Nanobody variants against a bacterial toxin-antitoxin translational repressor

An arginine on a helix, set among leucines, marked the binding site on the target, the cytotoxic translational repressor of a bacterial toxin-antitoxin stability system. The site also took in several lysines and a short strand carrying a glutamate. The binder was a nanobody (VHH). All structures and outcomes were computed rather than measured, with each effect judged by comparing predicted interfaces.

Target sequence: MNYEIVLKKKVLKNLRKLPLWVQKKVALLLKDLKEKGPEQPKWQNYSKLSQTKYHCHLGTSWVACWHHQQNRLTIEVYYVGSREKAPY

Starting nanobody: EVQLLESGGGEVQPGGSLRLSCAASGFTYSTIHSSWYRQAPGKQREWVSTINRDGFTDYAESVKGRFTISRDNAKNTLYLQMSSLRAEDTAVYYCARLIYRYRGSGYGVKTVWGQGTLVTVKP

In silico complex, binder last:
């Protein structure tokens, strides 16, 4: 089952400003989200933040957060950025 | 629809060189960056190198100094020049693009992958 990944303008702008090595991890995460859905237990420090919100680490100082409503085929990545400023 | 096709793989002796190419076809997405990845049998796909829209490059430590990523925007083609090849460089090499397009209230984002080209470094 393939999911569609979406993000808003602010998140896209932030993504483009990340160090390139972090951006490459985002590309791998997007592949896994598209192919396997919102649960990503093999990613570093993966956890479910709520019934619909999830996160993982992209190295020591960087995280990604995504949102998925049950029975939907769309996943929204709502944060990529520093762990210090993560919205959790 | 964007499609990526790799070429240039083959068999090479240790210490040899190869140039991989990745031609993009299709249309109208914007590109955040273009990358090479590789996957050896039984291993996870690993990042090799990235070039962003502004031309900045980065490399995995294991290939730094031996591999060079480049692009030709007129031909919409990404390259990987590989030198000083070693047995551990044997893998299927994939190009990838992180792309997006406007979708009303936000952006659809995806990574597009090629089908891969095999590089074998033989003793």
């Amino acid at each position: 089952m393939n999911y569609e990944i979406v993000l808003k303008k602010k998140v896209l702008k932030n993504l483009r400003k990340l160090p390139l090595w972090v951006q490459k991890k985002v590309a791998l995460l997007l592949k896994d989200l598209k192919e396997k859905g919102p649960e990503q237990p093999k990613w570093q420090n993966y956890s479910k933040l709520s019934q619909t919100k999830y996160h993982c680490h992209l190295g020591t100082s960087w995280v990604a957060c995504w949102h998925h409503q049950q029975n939907r085929l769309t996943i929204e990545v709502y944060y990529v950025g520093s762990r210090e400023k993560a919205p959790y | 629809e964007v499609q990526l096709l790799e070429s240039g793989g083959g068999e090479v002796q240790p210490g040899g060189s190869l140039r991989l190419s990745c031609a993009a076809s299709g249309f109208t997405y914007s590109t955040i960056h273009s990358s090479w990845y590789r996957q050896a049998p039984g291993k996870q796909r690993e990042w090799v190198s990235t070039i962003n829209r502004d031309g900045f490059t980065d490399y995995a430590e294991s290939v730094k100094g031996r591999f060079t990523i480049s692009r030709d925007n007129a031909k919409n083609t990404l390259y990987l020049q590989m030198s000083s090849l070693r047995a551990e460089d044997t893998a299927v090499y994939y190009c990838a693009r992180l792309i997006y397009r406007y979708r009303g209230s936000g952006y659809g984002v995806k990574t597009v992958w090629g089908q891969g080209t095999l590089v074998t470094v033989k003793p």

Numbering ran sequentially along each chain, not by an antibody scheme. Each variant carried one swap in the template, meaning the best design up to that point.

R53K changed a binder CDR2 arginine that sat close to the like charge of target R16. In comparison to the template, the binder carrying R53K showed a loss of predicted affinity. The variant could not be placed on the target with confidence. Lysine kept the positive charge, but the contacts did not explain why it fared worse than arginine.

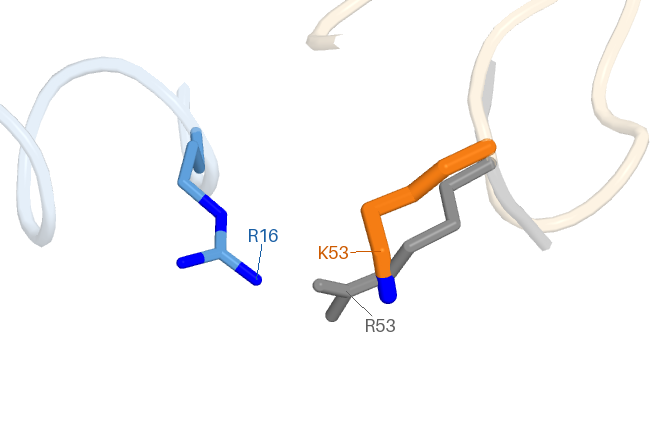
R53K near target R16, with the old side chain in gray, the new one in orange and the target residue in blue. These views use one predicted model apiece and draw its polar contacts as dashes; the text follows the consensus of the predictions, so the two can differ.

T57W replaced a CDR2 threonine that only grazed target L20. When it was introduced, what we saw was looser predicted binding. No reliable model of the complex emerged, and the large indole ring may have been hard to accommodate at this margin of the interface.

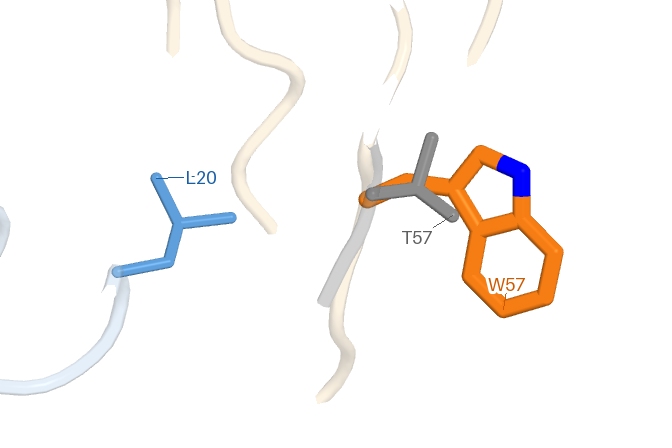
T57W beside target L20.

Y107I altered a CDR3 tyrosine that lay against target K9 and L12 and shared a backbone hydrogen bond with target L7. Set against the template, the variant was predicted to bind far more weakly. Its position on the target was uncertain. A shorter, branched side chain probably could not cover the surface that the ring had covered.

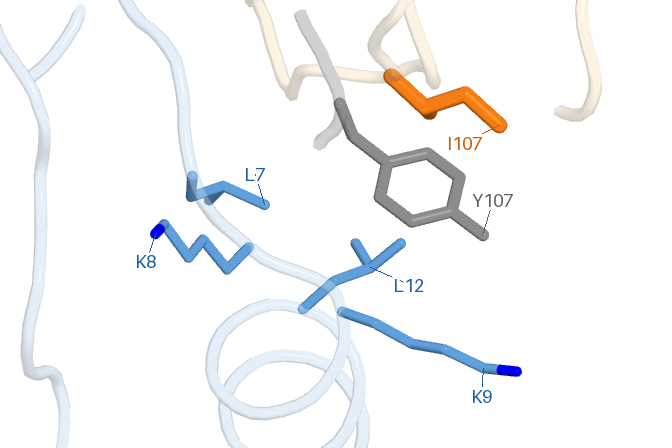
Y107I laid onto the template's pose, with target L7, K8, K9 and L12.

G106F put a ring on the neighbouring CDR3 glycine, which had made only faint contact with target L7. Against the template, G106F likely lost on binding, by a wide computed margin. No dependable pose was found. The loop may have needed glycine's small size or backbone freedom to approach the target strand.

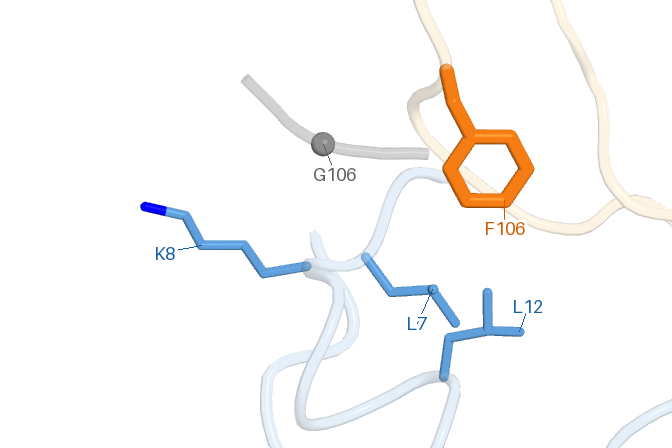
G106F laid onto the template's pose, with target L7, K8 and L12.

F56S exchanged a CDR2 phenylalanine that brushed target L20 for a small polar residue. Swapped into the template, it severely impaired predicted binding and left the docking unresolved. So light a contact did not explain the loss, although the ring might have supported the shape of the binder's own loop.

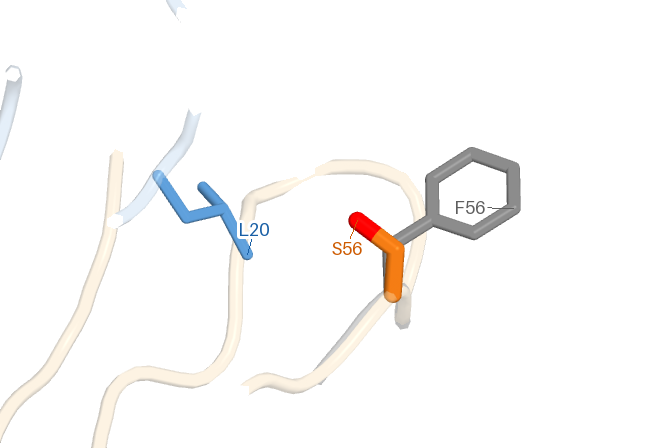
F56S laid onto the template's pose, with target L20.

N52D gave a negative charge to a CDR2 position where asparagine rested on target L20. Compared with the template, the binder carrying N52D showed a large loss of computed affinity. There was no trustworthy pose to inspect. Since the two side chains have nearly the same shape, the cost plausibly came from holding a charge against a hydrophobic leucine.

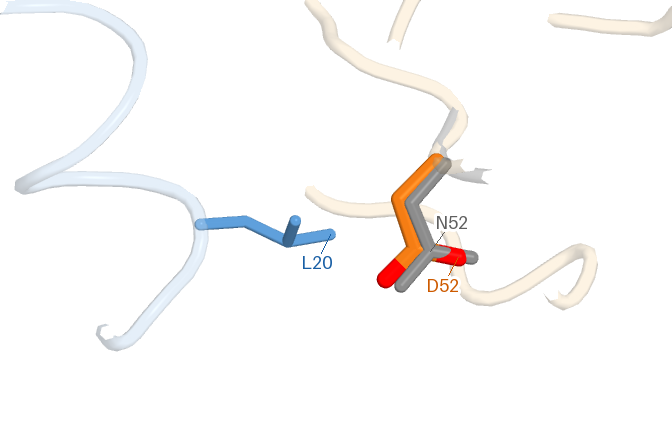
N52D laid onto the template's pose, with target L20.

Y100I replaced a CDR3 tyrosine that leaned on target L12 and hydrogen-bonded to target R16. With this swap in place, the prediction was much looser binding. The variant found no convincing placement. Isoleucine was still hydrophobic, but presumably lacked the reach and the hydroxyl needed to engage both target residues.

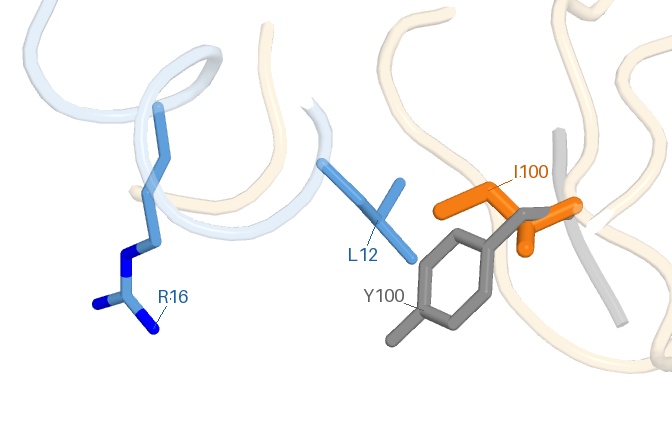
Y100I with target L12 and R16.

H33A trimmed a CDR1 histidine, which pressed against target Q23, to a methyl side chain. Between variant and template, the variant was predicted to bind far more tightly. Binder A33 hardly reached Q23, while binder L98 gained a contact with target L15. Removing the bulky ring probably let nearby hydrophobic surfaces settle together, which suggested that a residue in contact could also be an obstruction. H33A was carried forward.

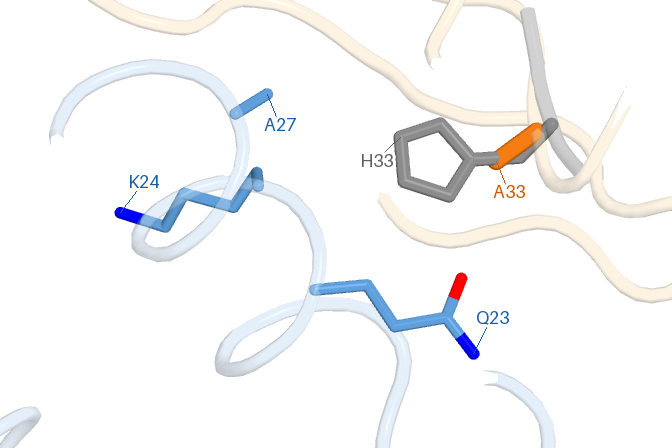
H33A with target Q23, K24 and A27.

T57M returned to the CDR2 threonine at the fringe of target L20. Against the new template, it likely tied on modelled binding, and threonine stayed. Methionine also only skimmed L20. A flexible chain may have fitted where rigid tryptophan had not, though those two swaps were made in different templates.

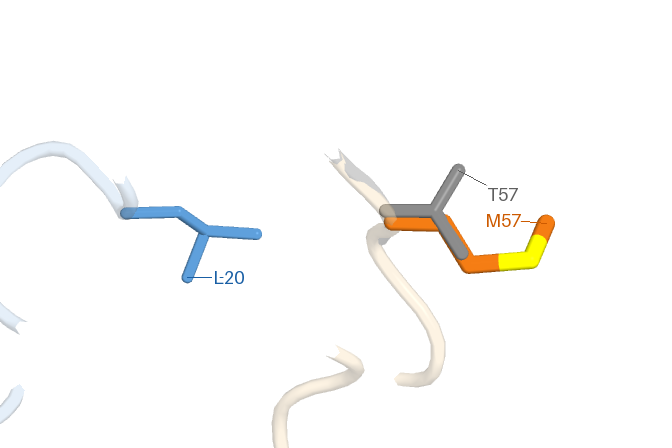
T57M beside target L20.

Y100W enlarged the CDR3 aromatic that touched target L12 and hydrogen-bonded to target R16. In the template, this change sharply reduced predicted binding. Tryptophan kept the L12 contact, and binder Y107 gained one with target K8, but the bond to R16 was gone. Together with Y100I, this suggested that the position called for tyrosine's particular shape or hydroxyl, and that hydrophobic bulk was not enough.

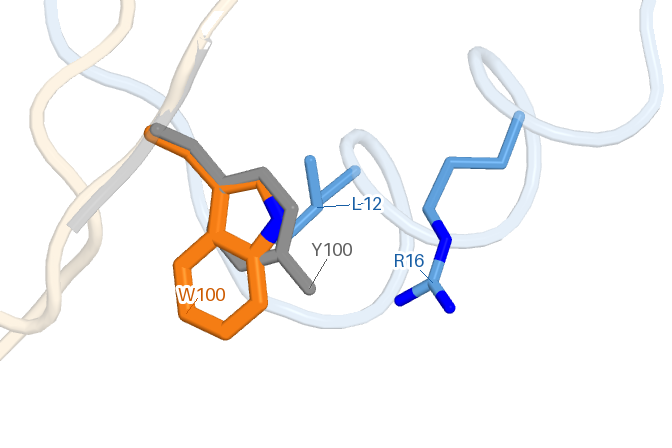
Y100W with target L12 and R16.

R103E reversed the charge of a CDR3 arginine that lay along target E4 and formed a salt bridge with it. Relative to the template, the binder carrying R103E showed lower predicted affinity. The glutamate made no lasting contact with the target. The likely cause was the missing salt bridge, perhaps with some repulsion between the two acids.

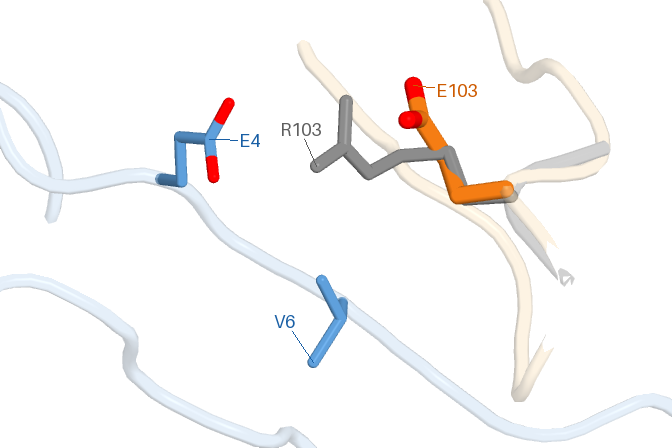
R103E with target E4 and V6.

R53E reversed the charge of the CDR2 arginine next to target R16. Once it was introduced, what we saw was tighter predicted binding. Binder E53 formed a salt bridge with R16, apparently turning a repulsion into an attraction, as lysine could not have done. R53E joined H33A in the template.

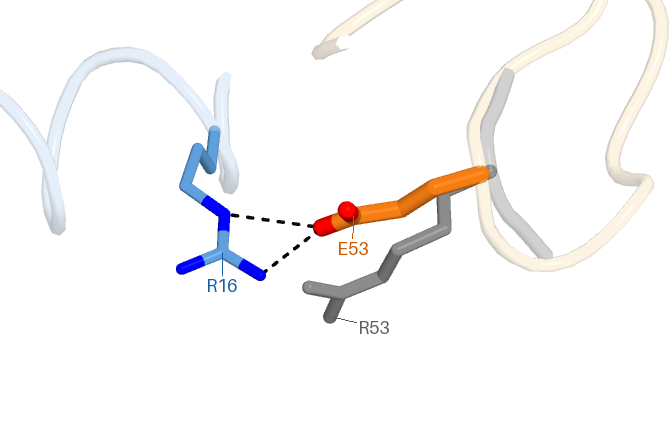
R53E with target R16.

E53W put tryptophan in place of that glutamate, the salt-bridge partner of target R16. Measured only in silico against the template, the variant was predicted to bind far more weakly. Tryptophan lay against R16, but the salt bridge disappeared, as did the contact between binder L98 and target L15. Touching the arginine seemed a poor substitute for pairing with its charge, and the ring may also have disturbed the neighbouring fit.

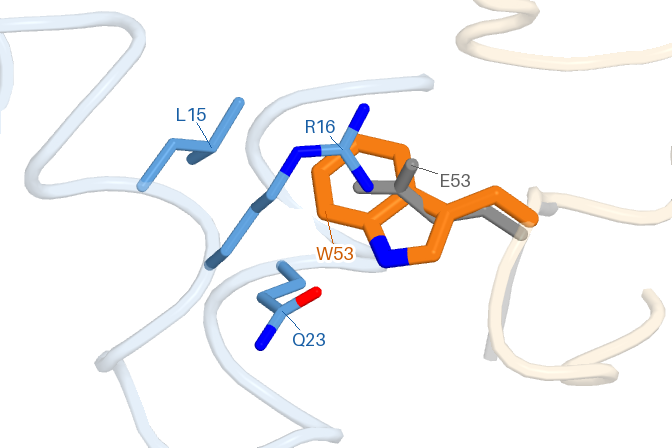
E53W with target L15, R16 and Q23, with the old binder laid onto the new pose.

T111D changed a CDR3 threonine that sat against target A27 and hydrogen-bonded to its backbone. Against the template, T111D likely lost heavily on modelled binding. The complex had no well-defined arrangement. Aspartate could not donate a hydrogen bond as threonine's hydroxyl could, and its charge was probably unwelcome so close to the target helix.

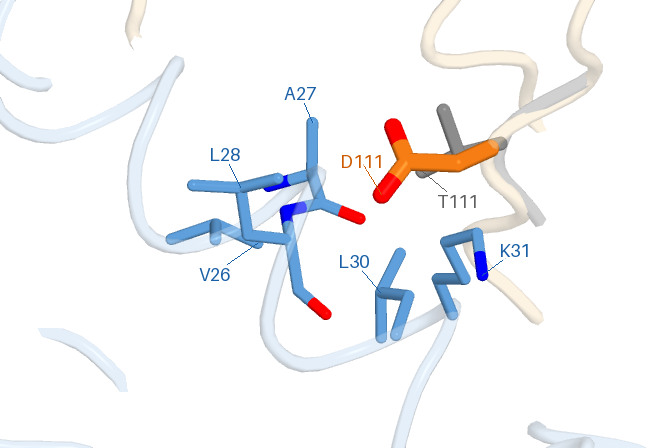
T111D laid onto the template's pose, with target V26, A27, L28, L30 and K31.

G108L added a side chain to a CDR3 glycine that lightly touched target I5 and V6. Swapped into the template, it boosted predicted binding. Binder L108 rested against target E4, presumably on the nonpolar part of that side chain, and so may have filled unused space beside the strand. G108L was kept along with H33A and R53E.

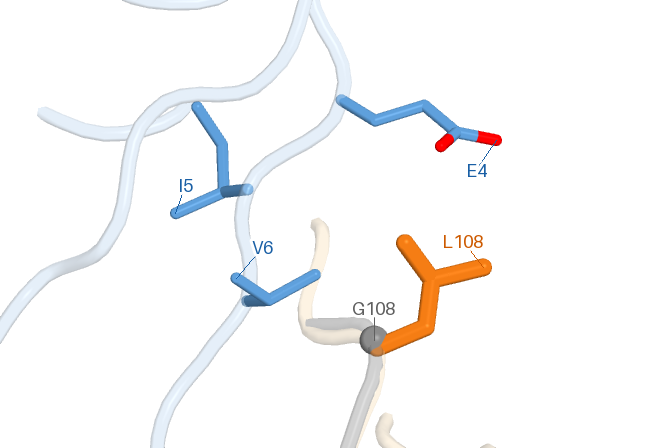
G108L with target E4, I5 and V6.

T50E replaced a CDR2 threonine that was nestled against target L20. In comparison to the template, the binder carrying T50E showed a steep drop in expected affinity. Its pose could not be established. As with N52D, an acid beside this leucine was a plausible cause, though glutamate's extra length could also have mattered.

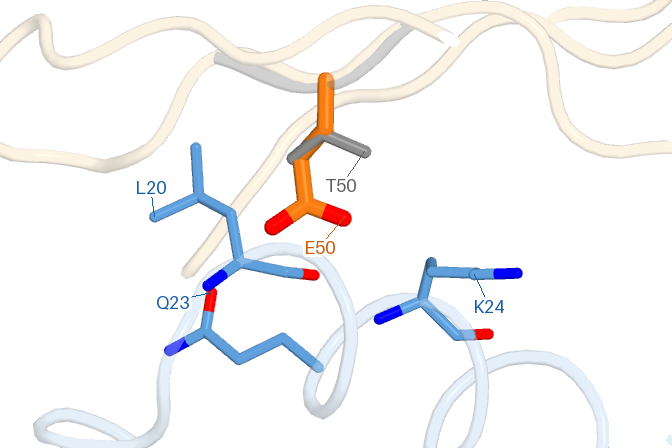
T50E laid onto the template's pose, with target L20, Q23 and K24.

Y102R altered a CDR3 tyrosine that had no consistent contact with the target. When it was introduced, predicted binding held about steady, and the template was left as it was. Arginine found no stable partner either, so the position probably lay outside the working interface.

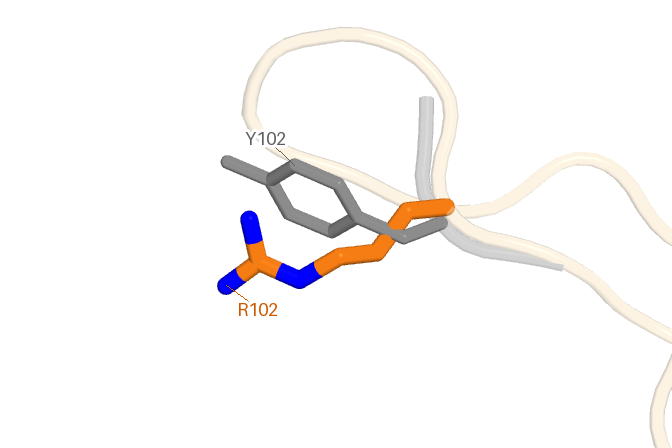
Y102R, with no target residue near enough to be drawn.

The best design overall carried H33A, R53E and G108L. It was predicted to bind far better than the starting nanobody, and its interface was modelled with confidence.

Final nanobody: EVQLLESGGGEVQPGGSLRLSCAASGFTYSTIASSWYRQAPGKQREWVSTINEDGFTDYAESVKGRFTISRDNAKNTLYLQMSSLRAEDTAVYYCARLIYRYRGSGYLVKTVWGQGTLVTVKP

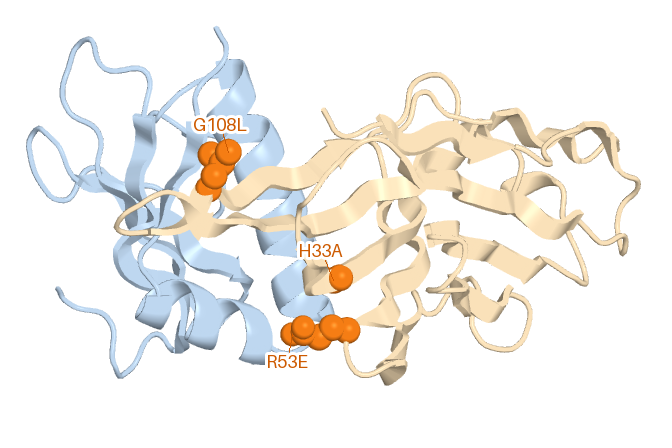
The whole final complex, with the target in pale blue, the binder in pale orange and the side chains changed by H33A, R53E and G108L as orange spheres.

The predictions favored a binder whose CDR3 ran along the target strand, with Y107 and V109 making backbone hydrogen bonds to target L7 and I5. They preferred tyrosine at binder positions 100 and 107 against target L12, leucine over glycine at 108, and threonine at 111 against target A27. The binder's framework also contributed, with Y37, W47 and W113 covering target K24, L28 and K31, while CDR1 residue I32 met target L15 and R16. Those four positions and V109 were never varied.

Charge was favored where it met an opposite partner: glutamate at binder position 53 for target R16, and arginine at 103 for target E4. Around target L20, the uncharged binder residues T50 and N52 did much better than acids, although binder D58 also touched that leucine. The predictions further preferred small residues at binder positions 33 and 106, and phenylalanine over serine at 56. Binder position 102 tolerated arginine and 57 tolerated methionine, neither with any gain. The things to avoid, by these predictions, were like charges facing target R16 or E4, acids at binder positions 50, 52 and 111, bulky rings at 33, 53, 57 and 106, and the loss of either tyrosine over target L12.